# Substitutions in a nanobody designed against acyl carrier protein

The target was acyl carrier protein.

Target sequence: MEENIEARVKKVVAEQLSINEADIKNESAFIEDLGADSLDTVELVMALEDAFGIEIPDSEQEKLRTVQQAIDYIKEHQKA

Starting nanobody, numbered sequentially rather than by an antibody scheme: QVQLQESGGGLVMTGGSLRLSCAVSGRDDGLSTIAWFRQAPGKEREFVSGMSIKYDFTYSADSVKDRFTISRDKTKNTVYLQMNSLKPEDTAVYYCAATERGSRGPLYTYGVYNYWGQGTQVTVSS

Here is the predicted structure of the unmutated complex.
Amino acid sequence: MEENIEARVKKVVAEQLSINEADIKNESAFIEDLGADSLDTVELVMALEDAFGIEIPDSEQEKLRTVQQAIDYIKEHQKA
Amino acid sequence: QVQLQESGGGLVMTGGSLRLSCAVSGRDDGLSTIAWFRQAPGKEREFVSGMSIKYDFTYSADSVKDRFTISRDKTKNTVYLQMNSLKPEDTAVYYCAATERGSRGPLYTYGVYNYWGQGTQVTVSS
Repeated sequence: MEENIEARVKKVVAEQLSINEADIKNESAFIEDLGADSLDTVELVMALEDAFGIEIPDSEQEKLRTVQQAIDYIKEHQKA
Repeated sequence: QVQLQESGGGLVMTGGSLRLSCAVSGRDDGLSTIAWFRQAPGKEREFVSGMSIKYDFTYSADSVKDRFTISRDKTKNTVYLQMNSLKPEDTAVYYCAATERGSRGPLYTYGVYNYWGQGTQVTVSS
């Protein structure tokens, strides 16, 4: 599959939060840095599930606070 | 209802090129991914290349990623598969397929896809 998971995640985040993709850093926190609220984070998780064809259980969703954490989760779960 | 119709298949020499088209009609506002699969005689249907409808990123099987390119023309509601440097092992029936939003499972697995076209034959002669 594709090697560019980082770029694909940033496209999803940019679209869901209505921000410029270029302003997203790997260490950006969804809430503190990118301005997401609790509804945004729920919708972002659903968007990531749809875009990558994966499941993100509730227990894992609580751990995804930054863009890098989302990237890492997807890299690990696409290998399965 | 969503309907998918493939076209552009045919006979081509090794090293040649073809472009397949998948026309998407009906209510497509619930779709997440459009992809191409292929099935050679005696083999299982296998993933070729796919594309996110909303985010426009693409992904391809390793065996074709250097030779095949998936793209979309939103004004014609059509998805394309540009196939270059064709080999005899690319001979197969090529299918266009689509997932609904909310579908879960590996996007390279044909069982995840809800809608299928009838297929178009590609034959690569040596």

Nothing was measured in the lab: every structure was computed, and every effect was judged from the predicted interface.

## 1. S32A/R104G

The first candidate, S32A/R104G, was predicted to bind better than the starting nanobody, for which no reliable binding position had emerged. Ala32 in CDR1 now rested against target Asp50, while Gly104 in CDR3 only grazed target Glu49, Asp50 and Ile54. Removing a bulky arginine may have let CDR3 settle, or alanine may have packed more easily than serine, but the two effects could not be separated. This candidate became the template.

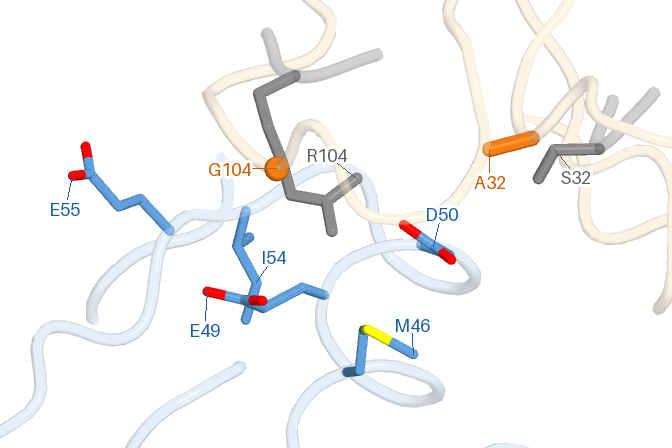
R104G and S32A near target Glu49, Asp50 and Ile54, with old side chains in gray, new ones in orange and target residues in blue. These views use one predicted model apiece and draw its polar contacts as dashes; the description keeps to bonds found in a majority of the models.

## 2. S52W/G105T/Y108K

S52W/G105T/Y108K was predicted to be strongly deleterious and was dropped. In the template, Ser52 in CDR2 lay against target Ala51. In CDR3, Gly105 shared a backbone hydrogen bond with target Ile54, and Tyr108 leaned on target Lys79. The candidate could not be placed reliably. Larger residues may have crowded the first two sites, and a lysine facing target Lys79 could have been repelled.

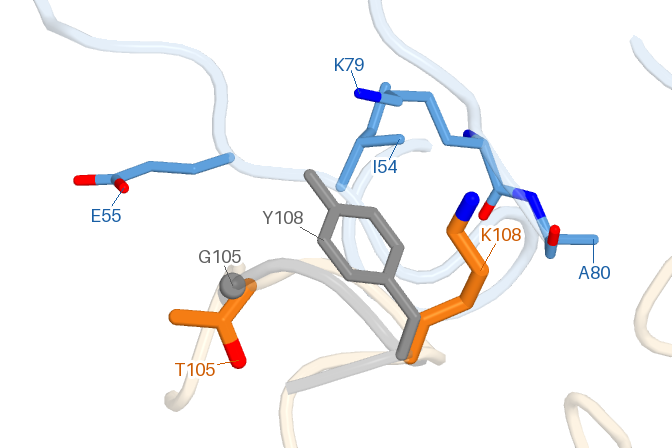
Y108K and G105T overlaid on the template's pose, with target Ile54, Glu55, Lys79 and Ala80.

## 3. F57L

With F57L alone, in CDR2, the nanobody was predicted to bind far worse. Phe57 had nestled among target Val12, Ala51 and Phe52, flanked by Arg8 and Lys11, all on helices. With leucine, no convincing complex emerged. Since leucine is also hydrophobic, the site probably needed the size and flat face of an aromatic ring, which suits both nonpolar neighbors and long basic side chains. The template kept Phe57.

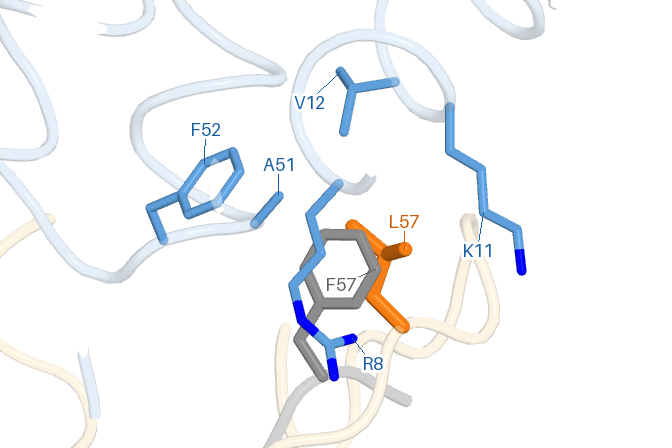
F57L among target Arg8, Lys11, Val12, Ala51 and Phe52.

## 4. Y55W/F57Y/G105K

Y55W/F57Y/G105K was predicted to bind much worse, leaving the template unchanged. Tyr55 in CDR2 had covered target Val12, Glu15 and Ala51 and hydrogen-bonded to Gln16. Although binder positions 55 and 57 stayed aromatic, the candidate's placement was uncertain. Tryptophan lacks the tyrosine hydroxyl, Tyr57 brought a polar group to a partly nonpolar site, and Lys105 may have restricted the CDR3 backbone. Any of these could have contributed.

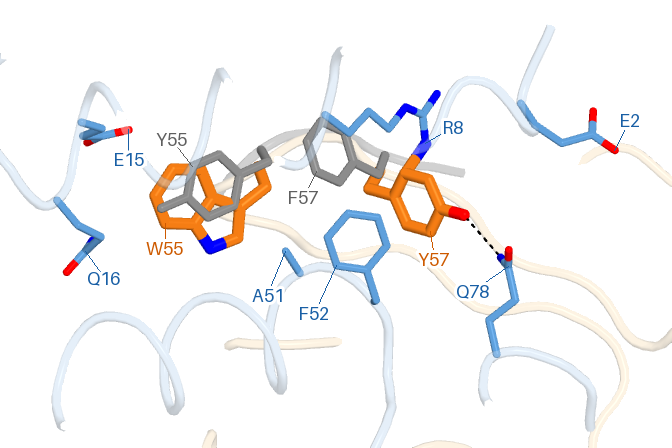
Y55W and F57Y with target Arg8, Glu15, Gln16, Ala51 and Phe52.

## 5. K54R/Y55N/S103H

A large deleterious effect was predicted for K54R/Y55N/S103H, and it was set aside. Lys54 in CDR2 had formed a salt bridge with target Glu15 and a hydrogen bond with Gln16, while Ser103 in CDR3 had only brushed target Asp50. The candidate gave no dependable structure of the complex. Arginine preserved the charge, so loss of the Tyr55 ring was a plausible cause, though it was not tested alone.

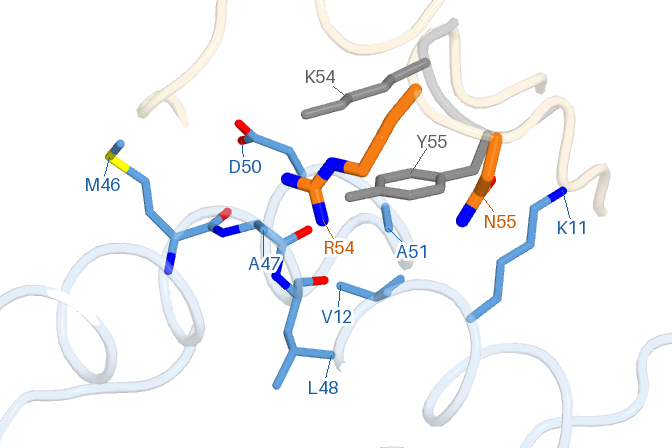
Y55N and K54R superimposed on the template's pose, with target Lys11, Val12, Asp50 and Ala51.

## 6. T33I

T33I, in CDR1, was predicted to be beneficial. Thr33 had made only glancing contact with target Asp50, whereas Ile33 sat against target Gly53, in the loop following that helix. Glycine leaves its backbone exposed, and a larger nonpolar side chain probably covered that surface more fully. Ile33 joined the template.

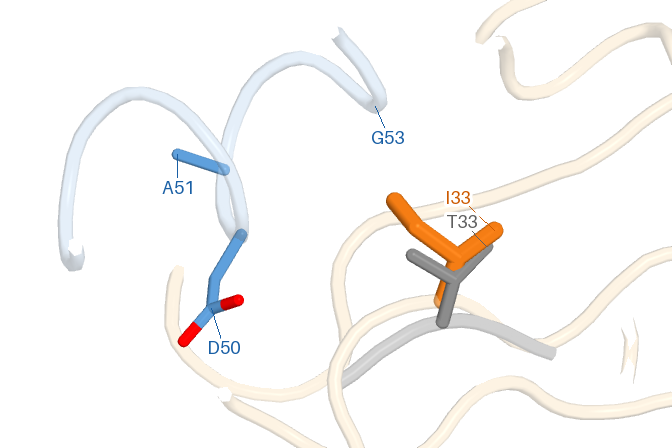
T33I beside target Asp50, Ala51 and Gly53.

## 7. D28I/I53V/P106L

The candidate carrying D28I/I53V/P106L was predicted to bind better. In CDR3, Pro106 had scarcely reached target Gly53, but Leu106 packed against target Ile54, and binder Tyr108 gained contact with target Gln78. Binder positions 28 in CDR1 and 53 in CDR2 had no lasting target contact before or after. The new pairing of aliphatic side chains offered the most direct explanation, although P106L was not isolated. All three substitutions were carried forward.

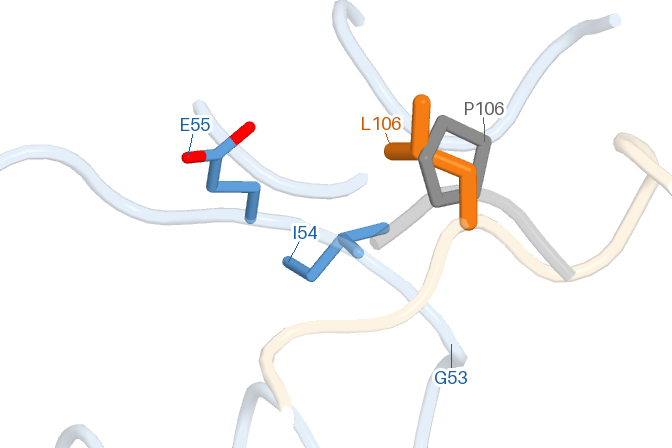
P106L next to target Gly53, Ile54 and Glu55.

## 8. E100L

On its own, E100L in CDR3 was predicted to be deleterious. Glu100 had lightly touched target Asp50, while Leu100 made no persistent contact, and the backbone hydrogen bond between binder Gly105 and target Ile54 disappeared. Removing an acid near another acid might have been expected to help, so the result suggested an indirect effect on the loop's shape. The template stayed as it was.

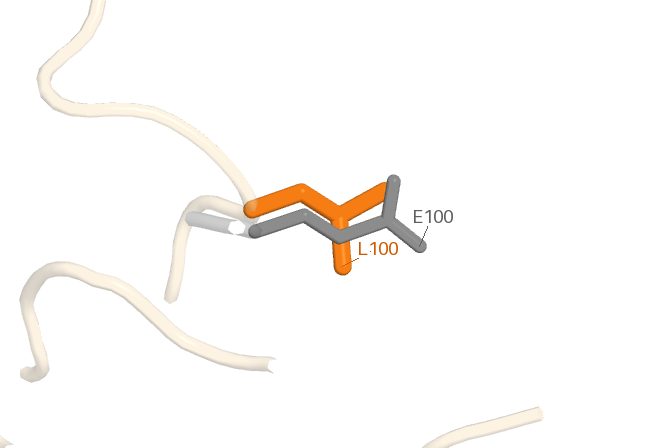
E100L, with no target residue near enough to be drawn.

## 9. K54S/L107I/T109D

K54S/L107I/T109D was predicted to bind worse and was not adopted. Ser54 lost the hydrogen bond that lysine had made to target Gln16. In CDR3, Ile107 kept leucine's backbone hydrogen bond and packing with target Gly53, and position 109 remained without a steady partner. However, binder Leu106 and Tyr108 lost their packing against target Ile54 and Gln78, respectively. The shorter side chain at 54, a shift in CDR3, or both may have been responsible.

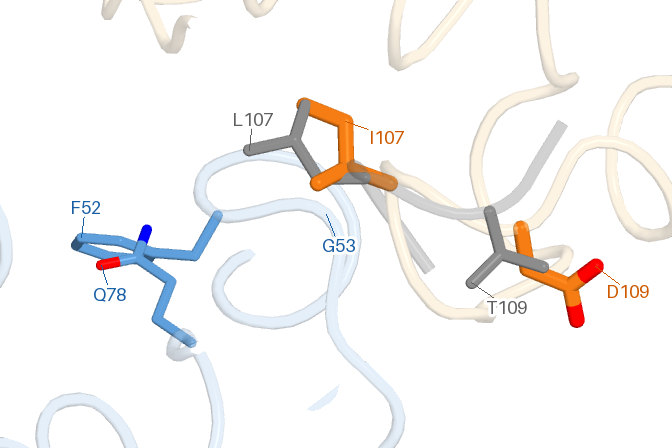
L107I and T109D with target Phe52, Gly53 and Gln78.

## 10. K54P

The single substitution K54P was predicted to be deleterious. The hydrogen bond to target Gln16 vanished, and proline established nothing in its place. Proline has neither lysine's reach nor its charged, hydrogen-donating tip, and it may also have constrained CDR2. The template retained Lys54.

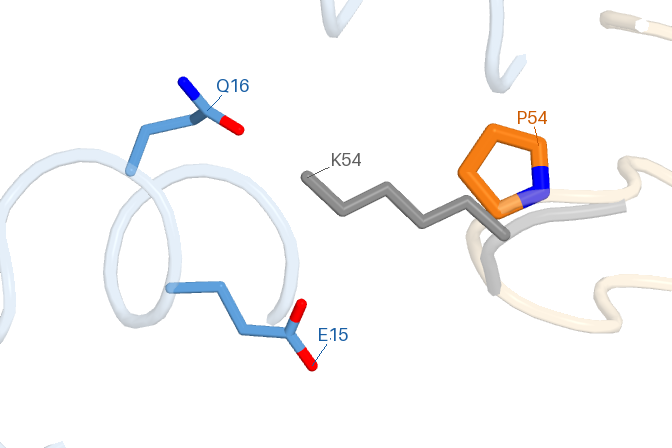
K54P near target Glu15 and Gln16.

## 11. Y55F/F57E/R101K

Much worse binding was predicted for Y55F/F57E/R101K, which was discarded. No trustworthy placement was found. Phe55 lacked the hydroxyl available for bonding to target Gln16, and Lys101 replaced a CDR3 arginine that had lain against target Asp50. Glu57 put a charge where a ring had met target Val12, Ala51 and Phe52. Given the result for F57L, that substitution may have been sufficient by itself.

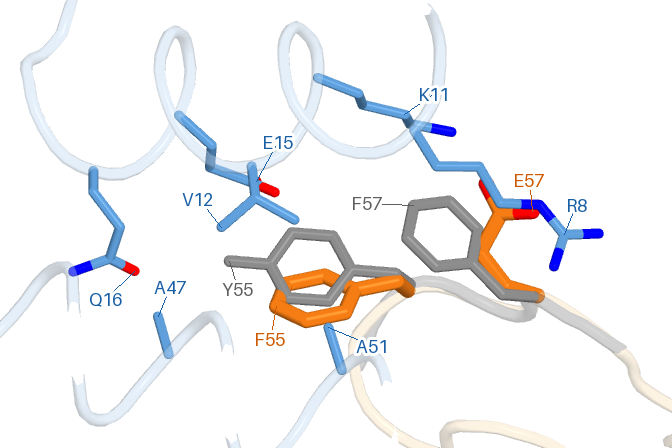
Y55F and F57E laid over the template's pose, with target Arg8, Val12, Glu15, Gln16 and Ala51.

## 12. I28T/K54T/L107I

I28T/K54T/L107I was predicted to bind far worse, so the template stood. Binder Ile28 had lacked a regular contact, Lys54 had bonded to target Gln16, and Leu107 had held target Gly53. The candidate had no well-defined binding position. Like candidate 9, it shortened residue 54 and put a branch close to the backbone at 107, but the contacts did not explain why the loss was larger here.

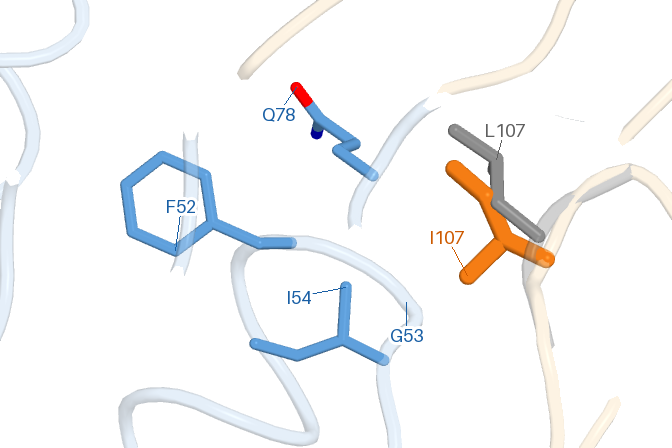
L107I overlaid on the template's pose, with target Phe52, Gly53, Ile54 and Gln78.

## 13. K54R/S103L

K54R/S103L was predicted to be roughly neutral. Arg54 traded the hydrogen bond with target Gln16 for a salt bridge with target Glu15, to which binder Tyr55 also gained a hydrogen bond. Leu103 gave up serine's faint contact with target Asp50. One long, positive side chain apparently could stand in for another, which made K54R a less likely cause of the loss in candidate 5. Neither substitution was kept.

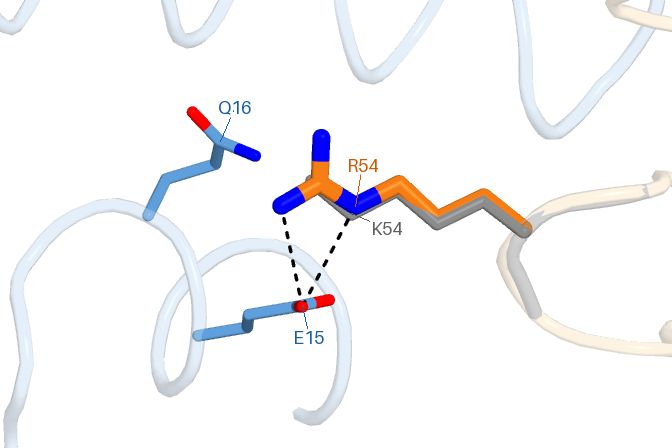
K54R beside target Glu15 and Gln16.

## 14. K54D/R101L/L106Y

Together, K54D/R101L/L106Y were predicted to be highly deleterious and were rejected. The original residues had contacted target Gln16, Asp50 and Ile54, respectively, and without them the complex was poorly defined. Replacing two positive side chains, one of them with an acid, probably suited the surface around target Glu15 and Asp50 badly. Tyrosine may also have been too bulky for the space Leu106 had filled.

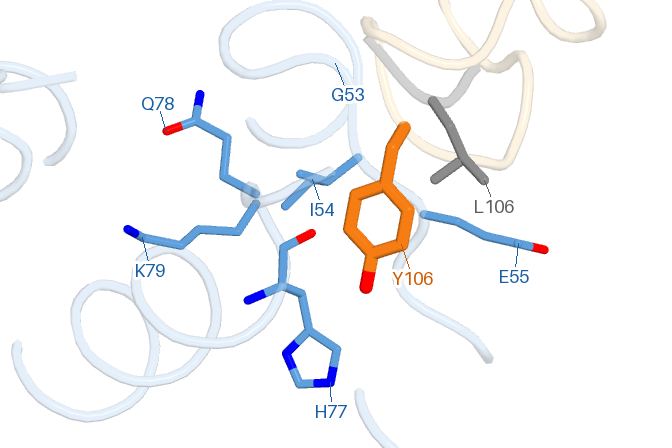
L106Y superimposed on the template's pose, with target Gly53, Ile54, Glu55 and Gln78.

## 15. Y55D/Y59Q/R101A

With Y55D/Y59Q/R101A, the nanobody was predicted to bind much worse. Tyr59 in CDR2 had hydrogen-bonded to the backbone of target Ala51 and rested on Phe52 and Gln78. The candidate lost that ring, the Tyr55 ring and the arginine beside target Asp50, and it could not be positioned with confidence. So much packing surface went at once that no single cause could be assigned. The template was retained.

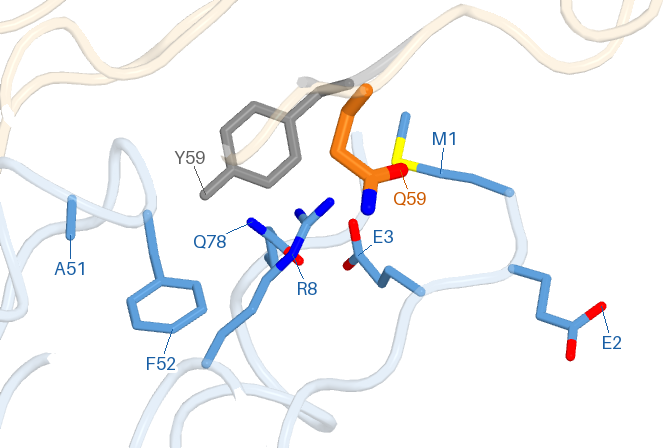
Y59Q laid over the template's pose, with target Arg8, Ala51, Phe52 and Gln78.

## 16. Y55H/F57E

The CDR2 pair Y55H/F57E was predicted to be strongly deleterious and was not carried forward. Both original rings had touched target Val12 and Ala51, and their more polar replacements yielded no credible complex. As in candidate 11, any attraction between Glu57 and target Arg8 or Lys11 seemed unable to make up for the lost packing.

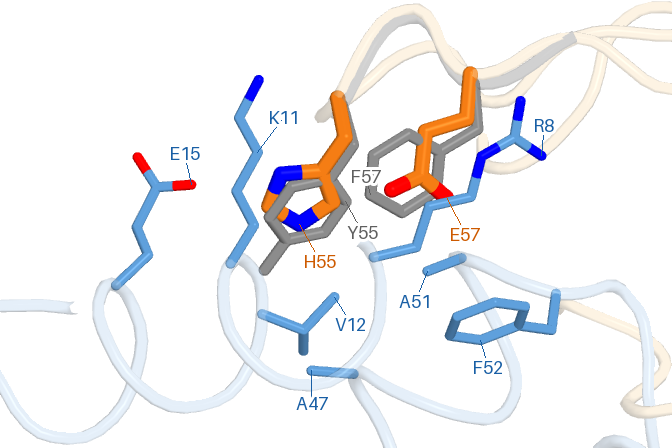
Y55H and F57E overlaid on the template's pose, with target Arg8, Lys11, Val12, Glu15 and Ala51.

## 17. D29S/E100L/V112S

D29S/E100L/V112S was predicted to bind better and became the template. Positions 29 in CDR1 and 112 in CDR3 had no sustained target contact in either form, and Leu100, like glutamate, only skimmed target Asp50. Elsewhere, binder Arg101 gained a salt bridge with target Asp50 and Leu107 gained packing against target Gln78, while the Gly105 backbone bond to target Ile54 was lost.

E100L alone had lost the same bond and had been predicted to be deleterious, so its effect appeared to depend on the accompanying substitutions, and that bond was evidently dispensable here. Removing two acids may have favored an acidic target, or the loops may have rearranged, but neither possibility was isolated.

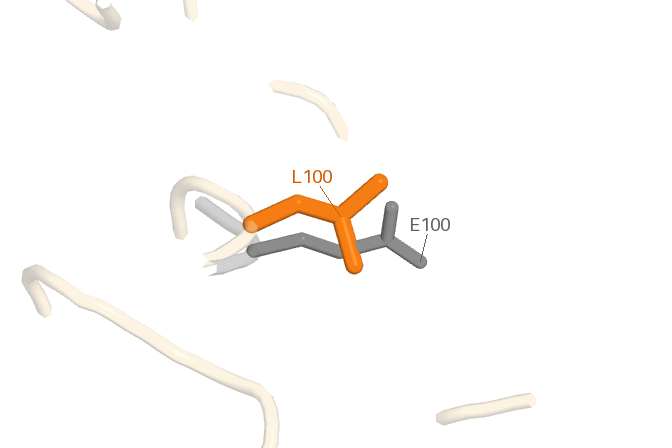
E100L, with no target residue within drawing range.

## What the target favored

Candidate 17 was the best design overall and was predicted to bind far better than the start. It carried D28I/D29S/S32A/T33I/I53V/E100L/R104G/P106L/V112S.

Final sequence: QVQLQESGGGLVMTGGSLRLSCAVSGRISGLAIIAWFRQAPGKEREFVSGMSVKYDFTYSADSVKDRFTISRDKTKNTVYLQMNSLKPEDTAVYYCAATLRGSGGLLYTYGSYNYWGQGTQVTVSS

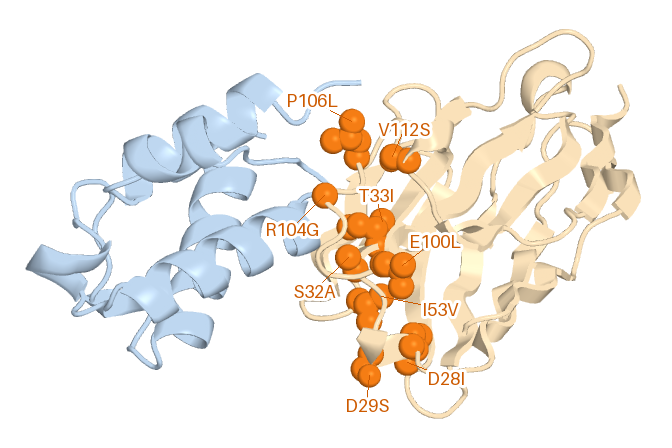
The whole final complex, with the target in pale blue, the binder in pale orange and side chains that differ from the start as orange spheres.

The predictions favored an aromatic CDR2 against the target's helices. Phe57, among target Val12, Ala51 and Phe52, had the clearest support. Tyr55 and Tyr59 combined packing with hydrogen bonds to target Gln16 and Ala51, though they were only changed in combinations. Binder position 54 favored a long, positive side chain near target Glu15 and Gln16, and Arg101 supplied another at target Asp50.

Along the target's Gly53 and Ile54, the predictions favored aliphatic binder residues: Ile33, Leu106 and Leu107, the last also pairing through its backbone. Binder Tyr108 covered target Gln78 to Ala80. The best design had small residues at 32, 52, 104 and 105, although none was tested alone.

The predictions argued against replacing the Phe57 ring, even with leucine, and against proline at 54 or E100L by itself. With less certainty, they also disfavored short or acidic residues at 54, replacing the interface tyrosines or Arg101, isoleucine at 107, and added bulk at 52 or 105.